# Nanobody mutations at a helix-turn-helix regulator surface

The site on this Bacillota helix-turn-helix transcriptional regulator mixes leucines with lysines and acidic residues, so a binder must cover nonpolar surface while accommodating charges of both signs. All structures and outcomes described here were predicted by computation, and none was measured in an experiment.

Target sequence: MSVSYKDLGIKIKNSRKEKNITTKTFAKLLNISVGQLSNIENGNYDVFKLELLYKISDLLDIPLEELLELNINYLKSFLDTTANNSKAQSNYITKLTNTLVISFLAVISNYNYDKNKAEVICNHLIKELNFVKKIHKD

Starting nanobody: QVQLVESGGGLVQAGGSLRLSCAASGFTFSSYTNYWYRQAPGKEREWVAAILRRDGSTEYADSVKGRFTISRDNAKNTVYLQMNSLKPEDTAVYYCYVIKGGQYWGQGTQVTVSA

A model of the two together, with the target as the first chain:
């Protein structure tokens, strides 16, 4: 693994302990082994999925953006899902994700990266994604 | 102010059933994962069941799986624990528990299962 998740793992572990959830219970709730959870909390886990982070975020009641501290390298690594999936499938998802990020940055650069305008633009993009989701459901 | 009030505990014979309730005020249960814990005499408090905020899925400790069912009534803002096929080892004080930034515990309800 070329990226250390030490700070993330420590935050997860400390938050879990503070909120009175044992390692055994937390692993059960996440549907992973105690060994996998230990690796995650020690920052040594090389199979890391965004869905697992959403579950951790929900169980500890810590928003995902706060948990990650907006570290883009963590996000890329989570989206790749490379440890257990096809590299070709992960590569196209990574490429599409990077294209969206670059497009978003290009748009907000027109506003000199103003925080309030960037948030408005981001919320509009999320709204459009939710709209596409509704149409697909028929 | 966040409050959790348990009810439905009591004395029951082995093989019997009880339904515990936890009514919440000051917040909406469906926005948070809801837990049941219990503490038997001389033992540490242990997790029993949870209903997850994300999708409403349920998880159980191995010792109660198949006998206990956690459920939620969103209209009444209440979480339930249906306990079937009760055993003397299920004797404990049962606590409703929620993580909402901090930790919130109910005061507990006593369940006693006689042989």
């Amino acid at each position: 693994m070329s990226v250390s998740y030490k700070d993330l793992g420590i935050k997860i572990k400390n938050s879990r302990k503070e909120k009175n959830i044992t390692t055994k219970t937390f692993a059960k709730l996440l549907n992973i082994s105690v060994g996998q959870l230990s690796n995650i909390e020690n920052g040594n886990y090389d199979v890391f999925k965004l869905e697992l982070l959403y579950k951790i975020s929900d169980l500890l009641d810590i928003p995902l953006e706060e948990l990650l501290e907006l570290n883009i390298n963590y996000l890329k690594s989570f989206l790749d899902t490379t440890a257990n999936n096809s590299k070709a499938q992960s590569n196209y998802i990574t490429k599409l994700t990077n294209t969206l990020v670059i497009s978003f940055l290009a748009v907000i650069s027109n506003y000199n990266y103003d925080k309030n305008k960037a948030e408005v633009i981001c919320n509009h993009l999320i709204k459009e994604l939710n709209f596409v989701k509704k149409i697909h459901k028929d | 102010q966040v409050q959790l009030v348990e009810s439905g505990g009591g004395l029951v014979q082995a093989g019997g059933s009880l339904r515990l309730s936890c009514a919440a005020s000051g917040f909406t249960f469906s926005s948070y994962t809801n837990y049941w814990y219990r503490q038997a005499p001389g033992k540490e408090r242990e997790w029993v069941a949870a209903i997850l905020r994300r999708d409403g899925s349920t998880e159980y400790a191995d010792s109660v799986k198949g006998r206990f069912t956690i459920s939620r009534d969103n209209a009444k803002n209440t979480v339930y624990l249906q306990m079937n096929s009760l055993k003397p080892e299920d004797t404990a004080v049962y606590y409703c528990y929620v993580i909402k930034g901090g930790q919130y515990w109910g005061q507990g309800t006593q369940v006693t299962v006689s042989a």

Residues are numbered sequentially along each chain, not by an antibody scheme. All mutations were in the binder, and target residues are labelled as such. Each trial was built on and compared with the current lead, initially the starting nanobody.

Trial 1. Y32R, R54W and G102S together improved the modelled interface and were carried forward. In CDR2, R54 had paired with target D58, whereas W54 lay against target K55, D58 and L59, plausibly covering more nonpolar surface. R32 in CDR1 only grazed target D61, where tyrosine had packed, and position 102 remained free of steady contacts. Other binder residues gained packing on target L29 and L59, although R53 lost its salt bridge to target D61.

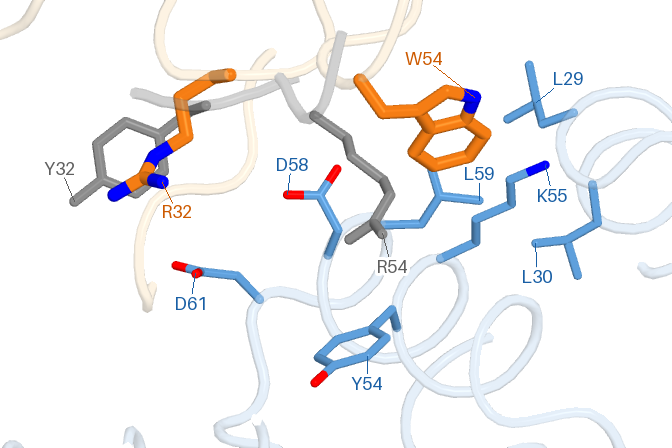
R54W and Y32R near target K55, D58, L59 and D61, with old side chains gray, new ones orange and target residues blue. Only one of the repeated predictions is pictured each time, with dashes for its possible hydrogen bonds; the text goes by what most predictions agree on, which may be fewer bonds.

Trial 2. With W54R and Q103G, the design ranked worse. R54 formed a salt bridge to target E51 but gave up target K55 and L59. In CDR3, glycine removed the glutamine's hydrogen bonds to target E18 and N20 and its packing on target K19.

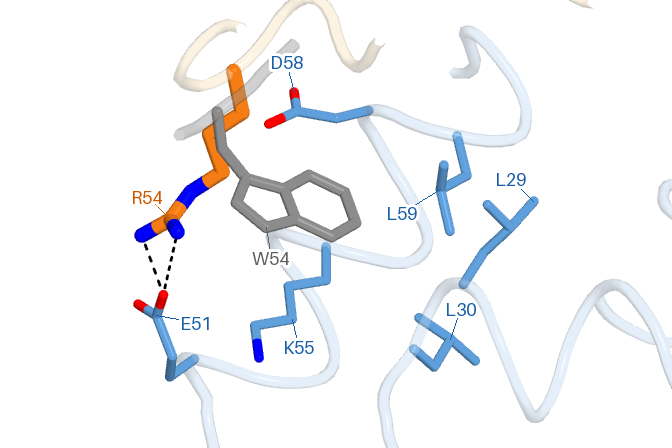
W54R near target E51, K55, D58 and L59.

Trial 3. L52F, R53K and W54R were expected to reduce affinity. F52 reached target L59 as well as L29, but K53 lacked the arginine's salt bridge to target D58. R54 supplied that bridge instead, while losing the tryptophan's packing on target K55 and L59.

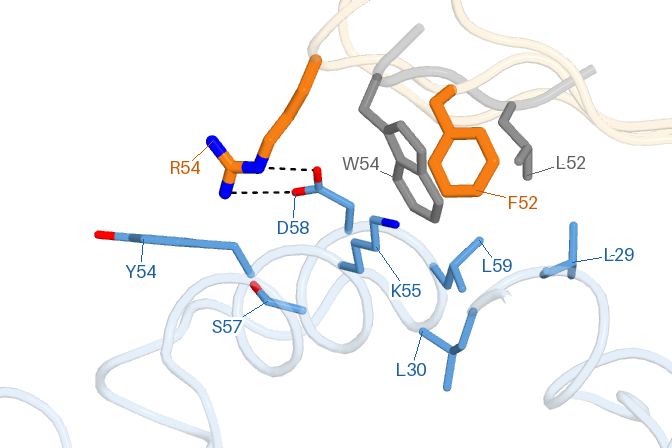
W54R and L52F near target L29, Y54, D58 and L59.

Trial 4. L52I alone ranked better and entered the current lead. Both side chains packed on target L29, so the contacts did not explain the gain. The β-branched isoleucine may suit the local backbone better.

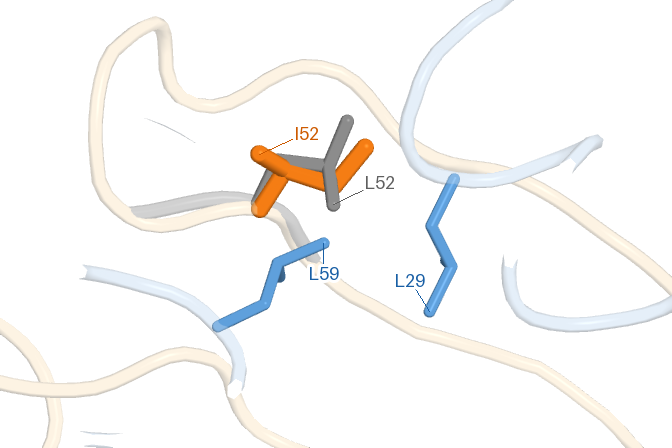
L52I near target L29 and L59.

Trial 5. The combination of R53G, I99L and G101L ranked far worse, and no reliable binding pose emerged. In the current lead, R53 paired with target D58, I99 rested on target K19, and the G101 backbone hydrogen-bonded to target D61. The damage could not be assigned to one mutation.

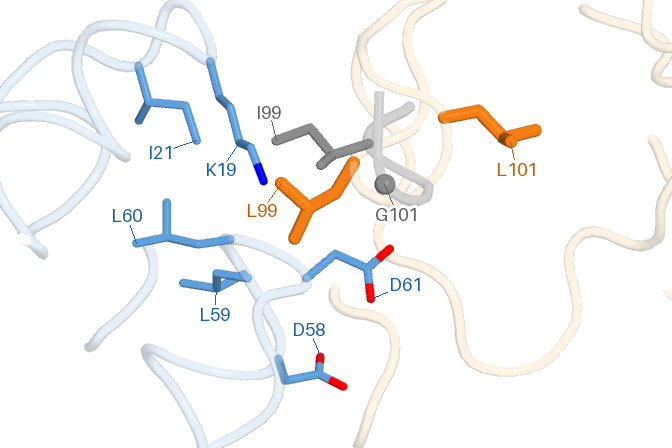
I99L and G101L laid onto the earlier design's pose, near target K19, I21 and D61.

Trial 6. R32I, I52V and Y97P also ranked far worse, leaving the binder's placement uncertain. Isoleucine could not reproduce the salt bridge that R32 made to target D61 in the current lead, and valine offered target L29 less surface. Proline lacked the hydroxyl suited to bonding with the target K19 backbone and may have strained its strand.

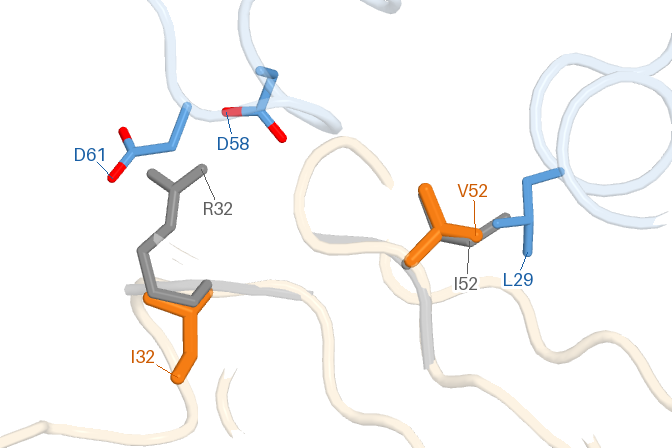
R32I and I52V laid onto the earlier design's pose, near target L29, D58 and D61.

Trial 7. R53S with E59P gave what was expected to be a stronger binder, which became the current lead. S53 hydrogen-bonded to target D58, and R32 took over the salt bridge to that aspartate. P59 only brushed target K28 and L29, whereas glutamate had packed on the leucine. Removing a charge from beside that leucine may have helped, but neither mutation was tested alone.

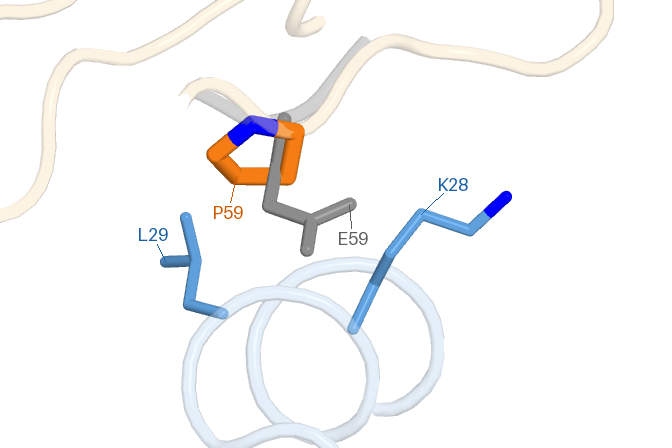
E59P near target K28 and L29.

Trial 8. After I99V and K100R, the modelled interface deteriorated. V99 still packed on target K19, and R100, like the lysine, scarcely reached target D61. These unchanged contacts offered no explanation.

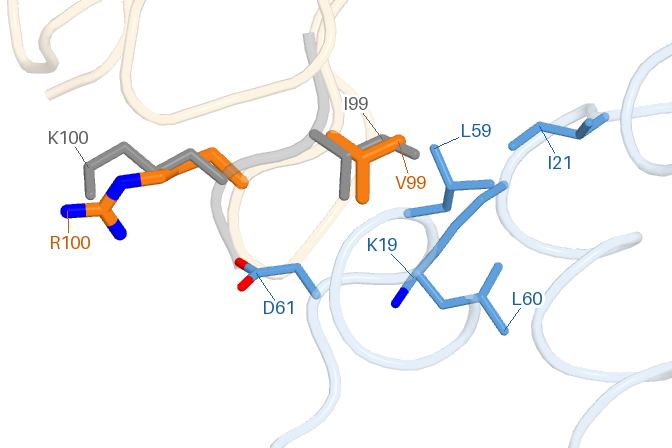
I99V and K100R near target K19, I21 and D61.

Trial 9. W54R, G101K and Q103S were expected to reduce affinity sharply. R54 kept contact with target K55 and D58 but not L59, and S53 lost its hydrogen bond. K101 preserved the backbone bond to target D61, while S103 appeared too short to engage target E18, K19 and N20 as glutamine had.

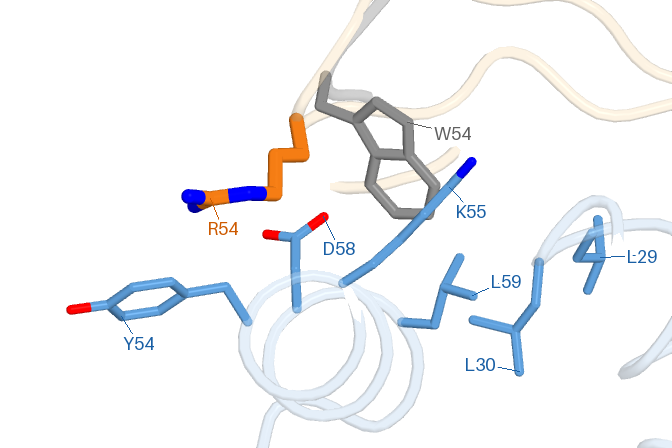
W54R near target Y54, K55, D58 and L59.

Trial 10. A variant carrying A50L, S53L and Y97D ranked far worse, and its pose shifted. L53 replaced a hydrogen bond to target D58 with packing, D97 lost the bond to the target K19 backbone, and L50 remained marginal to target L29. R32 also released target D58 and D61, which new hydrogen bonds from T33 and Y35 apparently did not offset.

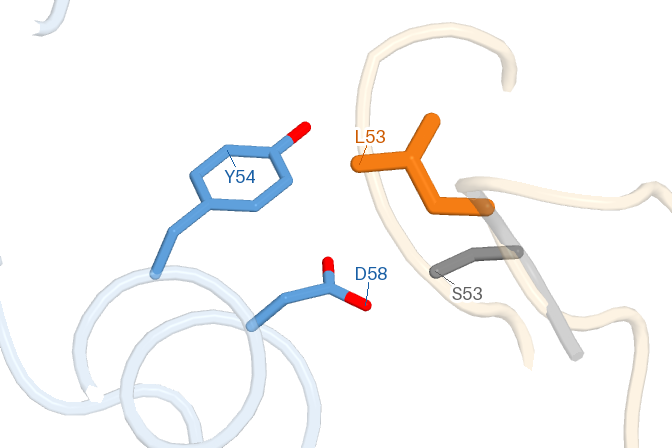
S53L near target Y54 and D58.

Trial 11. I99Y by itself made the modelled interface deteriorate markedly. The tyrosine kept the packing on target K19, added a hydrogen bond to it and reached target D61. However, Q103 no longer packed on target K19, nor W105 on target N20, suggesting that the larger ring displaced its neighbours.

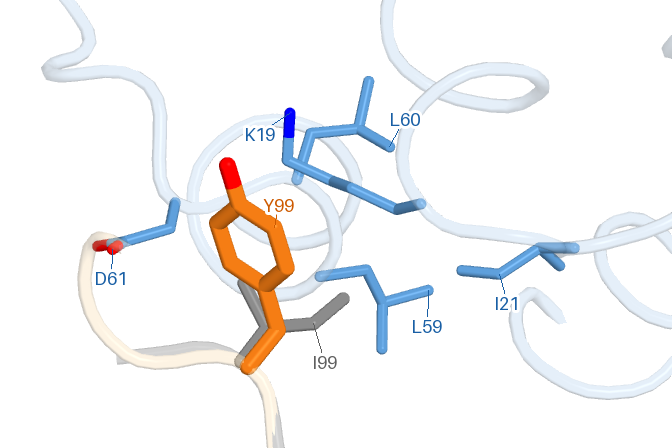
I99Y near target K19, I21 and D61.

Trial 12. Q103P left the ranking essentially unchanged and was not adopted. Proline retained the packing on target K19 but lost the hydrogen bonds to target E18 and N20. New bonds from Y97 to target N20 and from the G101 backbone to target K19 may have compensated.

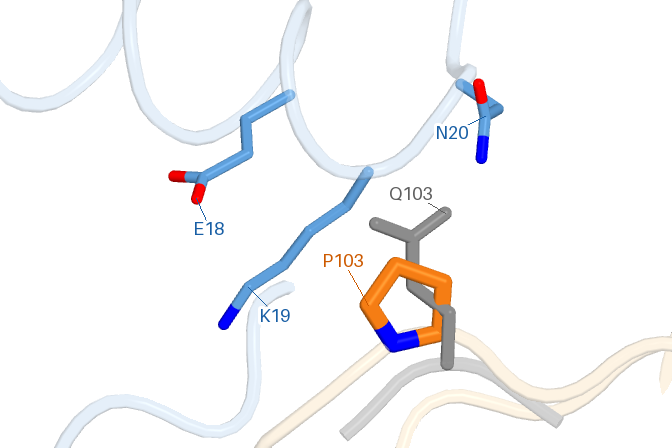
Q103P near target E18, K19 and N20.

Trial 13. W54K plus Y97N was expected to be a much weaker binder. Of the tryptophan's three partners, K54 kept only target D58, and the shorter N97 no longer reached the target K19 backbone. Hydrogen bonds from Y37 to target N20 and from S53 to target D58 also disappeared.

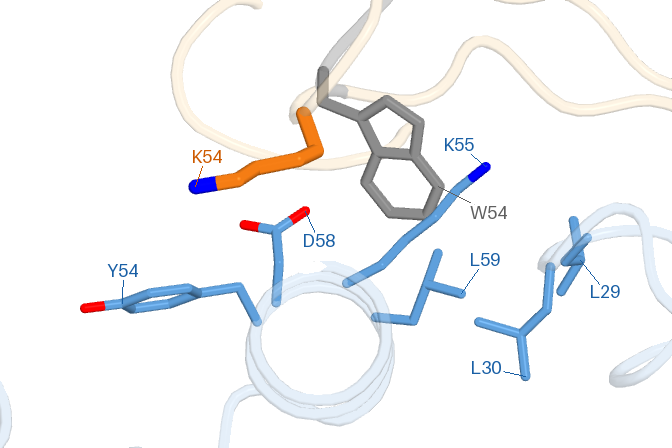
W54K near target K55, D58 and L59.

Trial 14. Tested alone, W54R ranked far worse. Arginine paired with target E51 and packed on target Y54 and K55, but left target D58 and L59, and the S53 hydrogen bond was lost. A salt bridge at this position seemed a poor substitute for a broad aromatic ring.

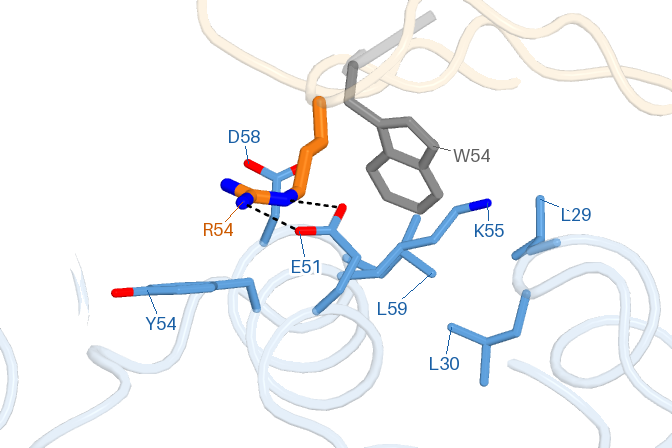
W54R near target E51, Y54, K55, D58 and L59.

Trial 15. W54R and Q103G, now applied to the newer lead, again ranked worse. R54 engaged target E51, Y54, K55 and D58 but missed L59, G103 made no lasting contact, and R32 lost target D58 and D61. The contacts did not clearly explain why the decline was milder than with W54R alone.

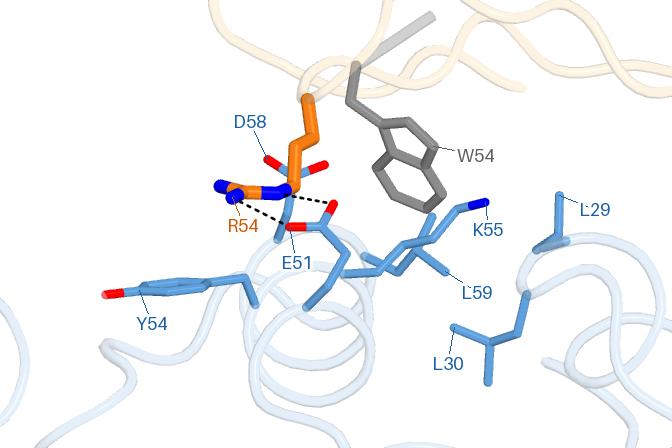
W54R near target E51, Y54, K55 and D58.

Trial 16. The single mutation G101Y ranked far worse and yielded no dependable pose. Glycine had hydrogen-bonded to target D61 through its backbone. A rigid ring may have been hard to accommodate there, given that flexible lysine had kept this bond in trial 9.

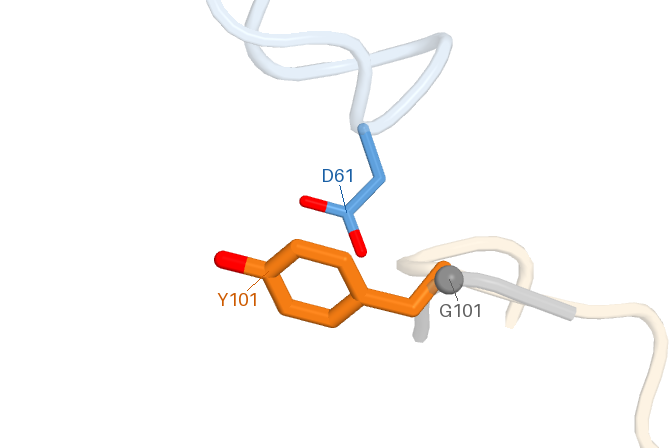
G101Y laid onto the earlier design's pose, near target D61.

Trial 17. S53N and G101S together were expected to reduce affinity. N53 still hydrogen-bonded to target D58 and added packing, and S101 kept the backbone bond to target D61. The contacts showed no cause, although the loop may prefer the flexibility of glycine.

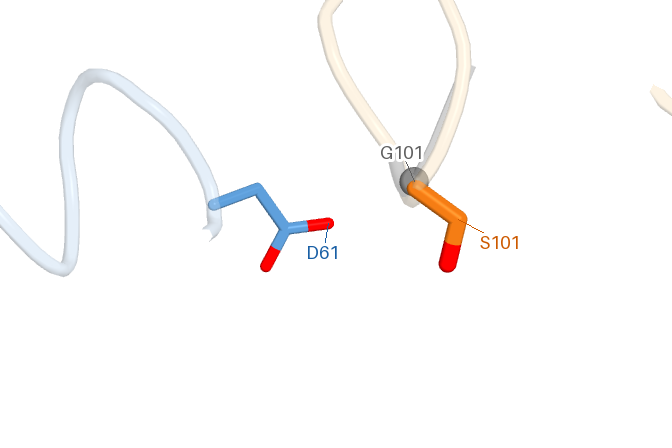
G101S near target D61.

The best design was that of trial 7, carrying Y32R, L52I, R53S, R54W, E59P and G102S. It ranked far better than the start, and its interface was predicted with moderate confidence.

Final nanobody: QVQLVESGGGLVQAGGSLRLSCAASGFTFSSRTNYWYRQAPGKEREWVAAIISWDGSTPYADSVKGRFTISRDNAKNTVYLQMNSLKPEDTAVYYCYVIKGSQYWGQGTQVTVSA

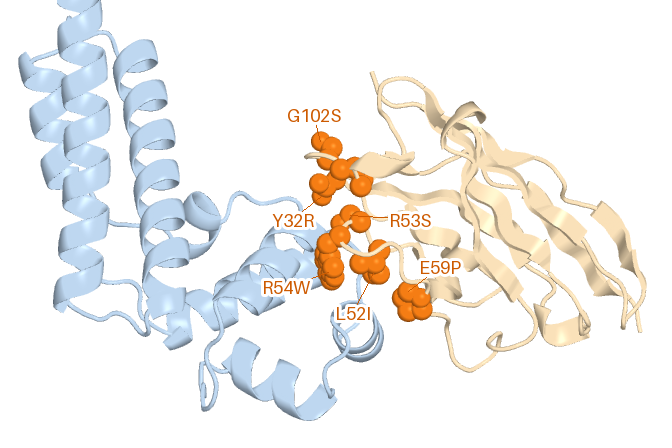
The final complex, with the target pale blue, the binder pale orange and side chains that differ from the start as orange spheres.

Against this target, the predictions favor nonpolar cover for the leucines and polar partners around them. Binder position 54 is best served by tryptophan across target K55, D58 and L59. Isoleucine at 52 joins Y35 and W47 on target L29, while T33 packs on target L59. Arginine at 32 pairs with target D58 and D61, supported by a small hydrogen-bonding serine at 53, and D62 pairs with target K24 and K28. Along the target's K19–N20 segment, Y37 and Y97 bond to the backbone while I99 and W105 provide packing. Position 103 accepts glutamine or proline, both of which rest on target K19, and glycine is preferred at 101, beside target D61.

The predictions disfavor arginine at 54 and tyrosine at 99 or 101, each tested singly. Lysine at 54 and replacements of Y97 also fared poorly, though only alongside other mutations. An added salt bridge or hydrogen bond did not help when existing packing was lost with it.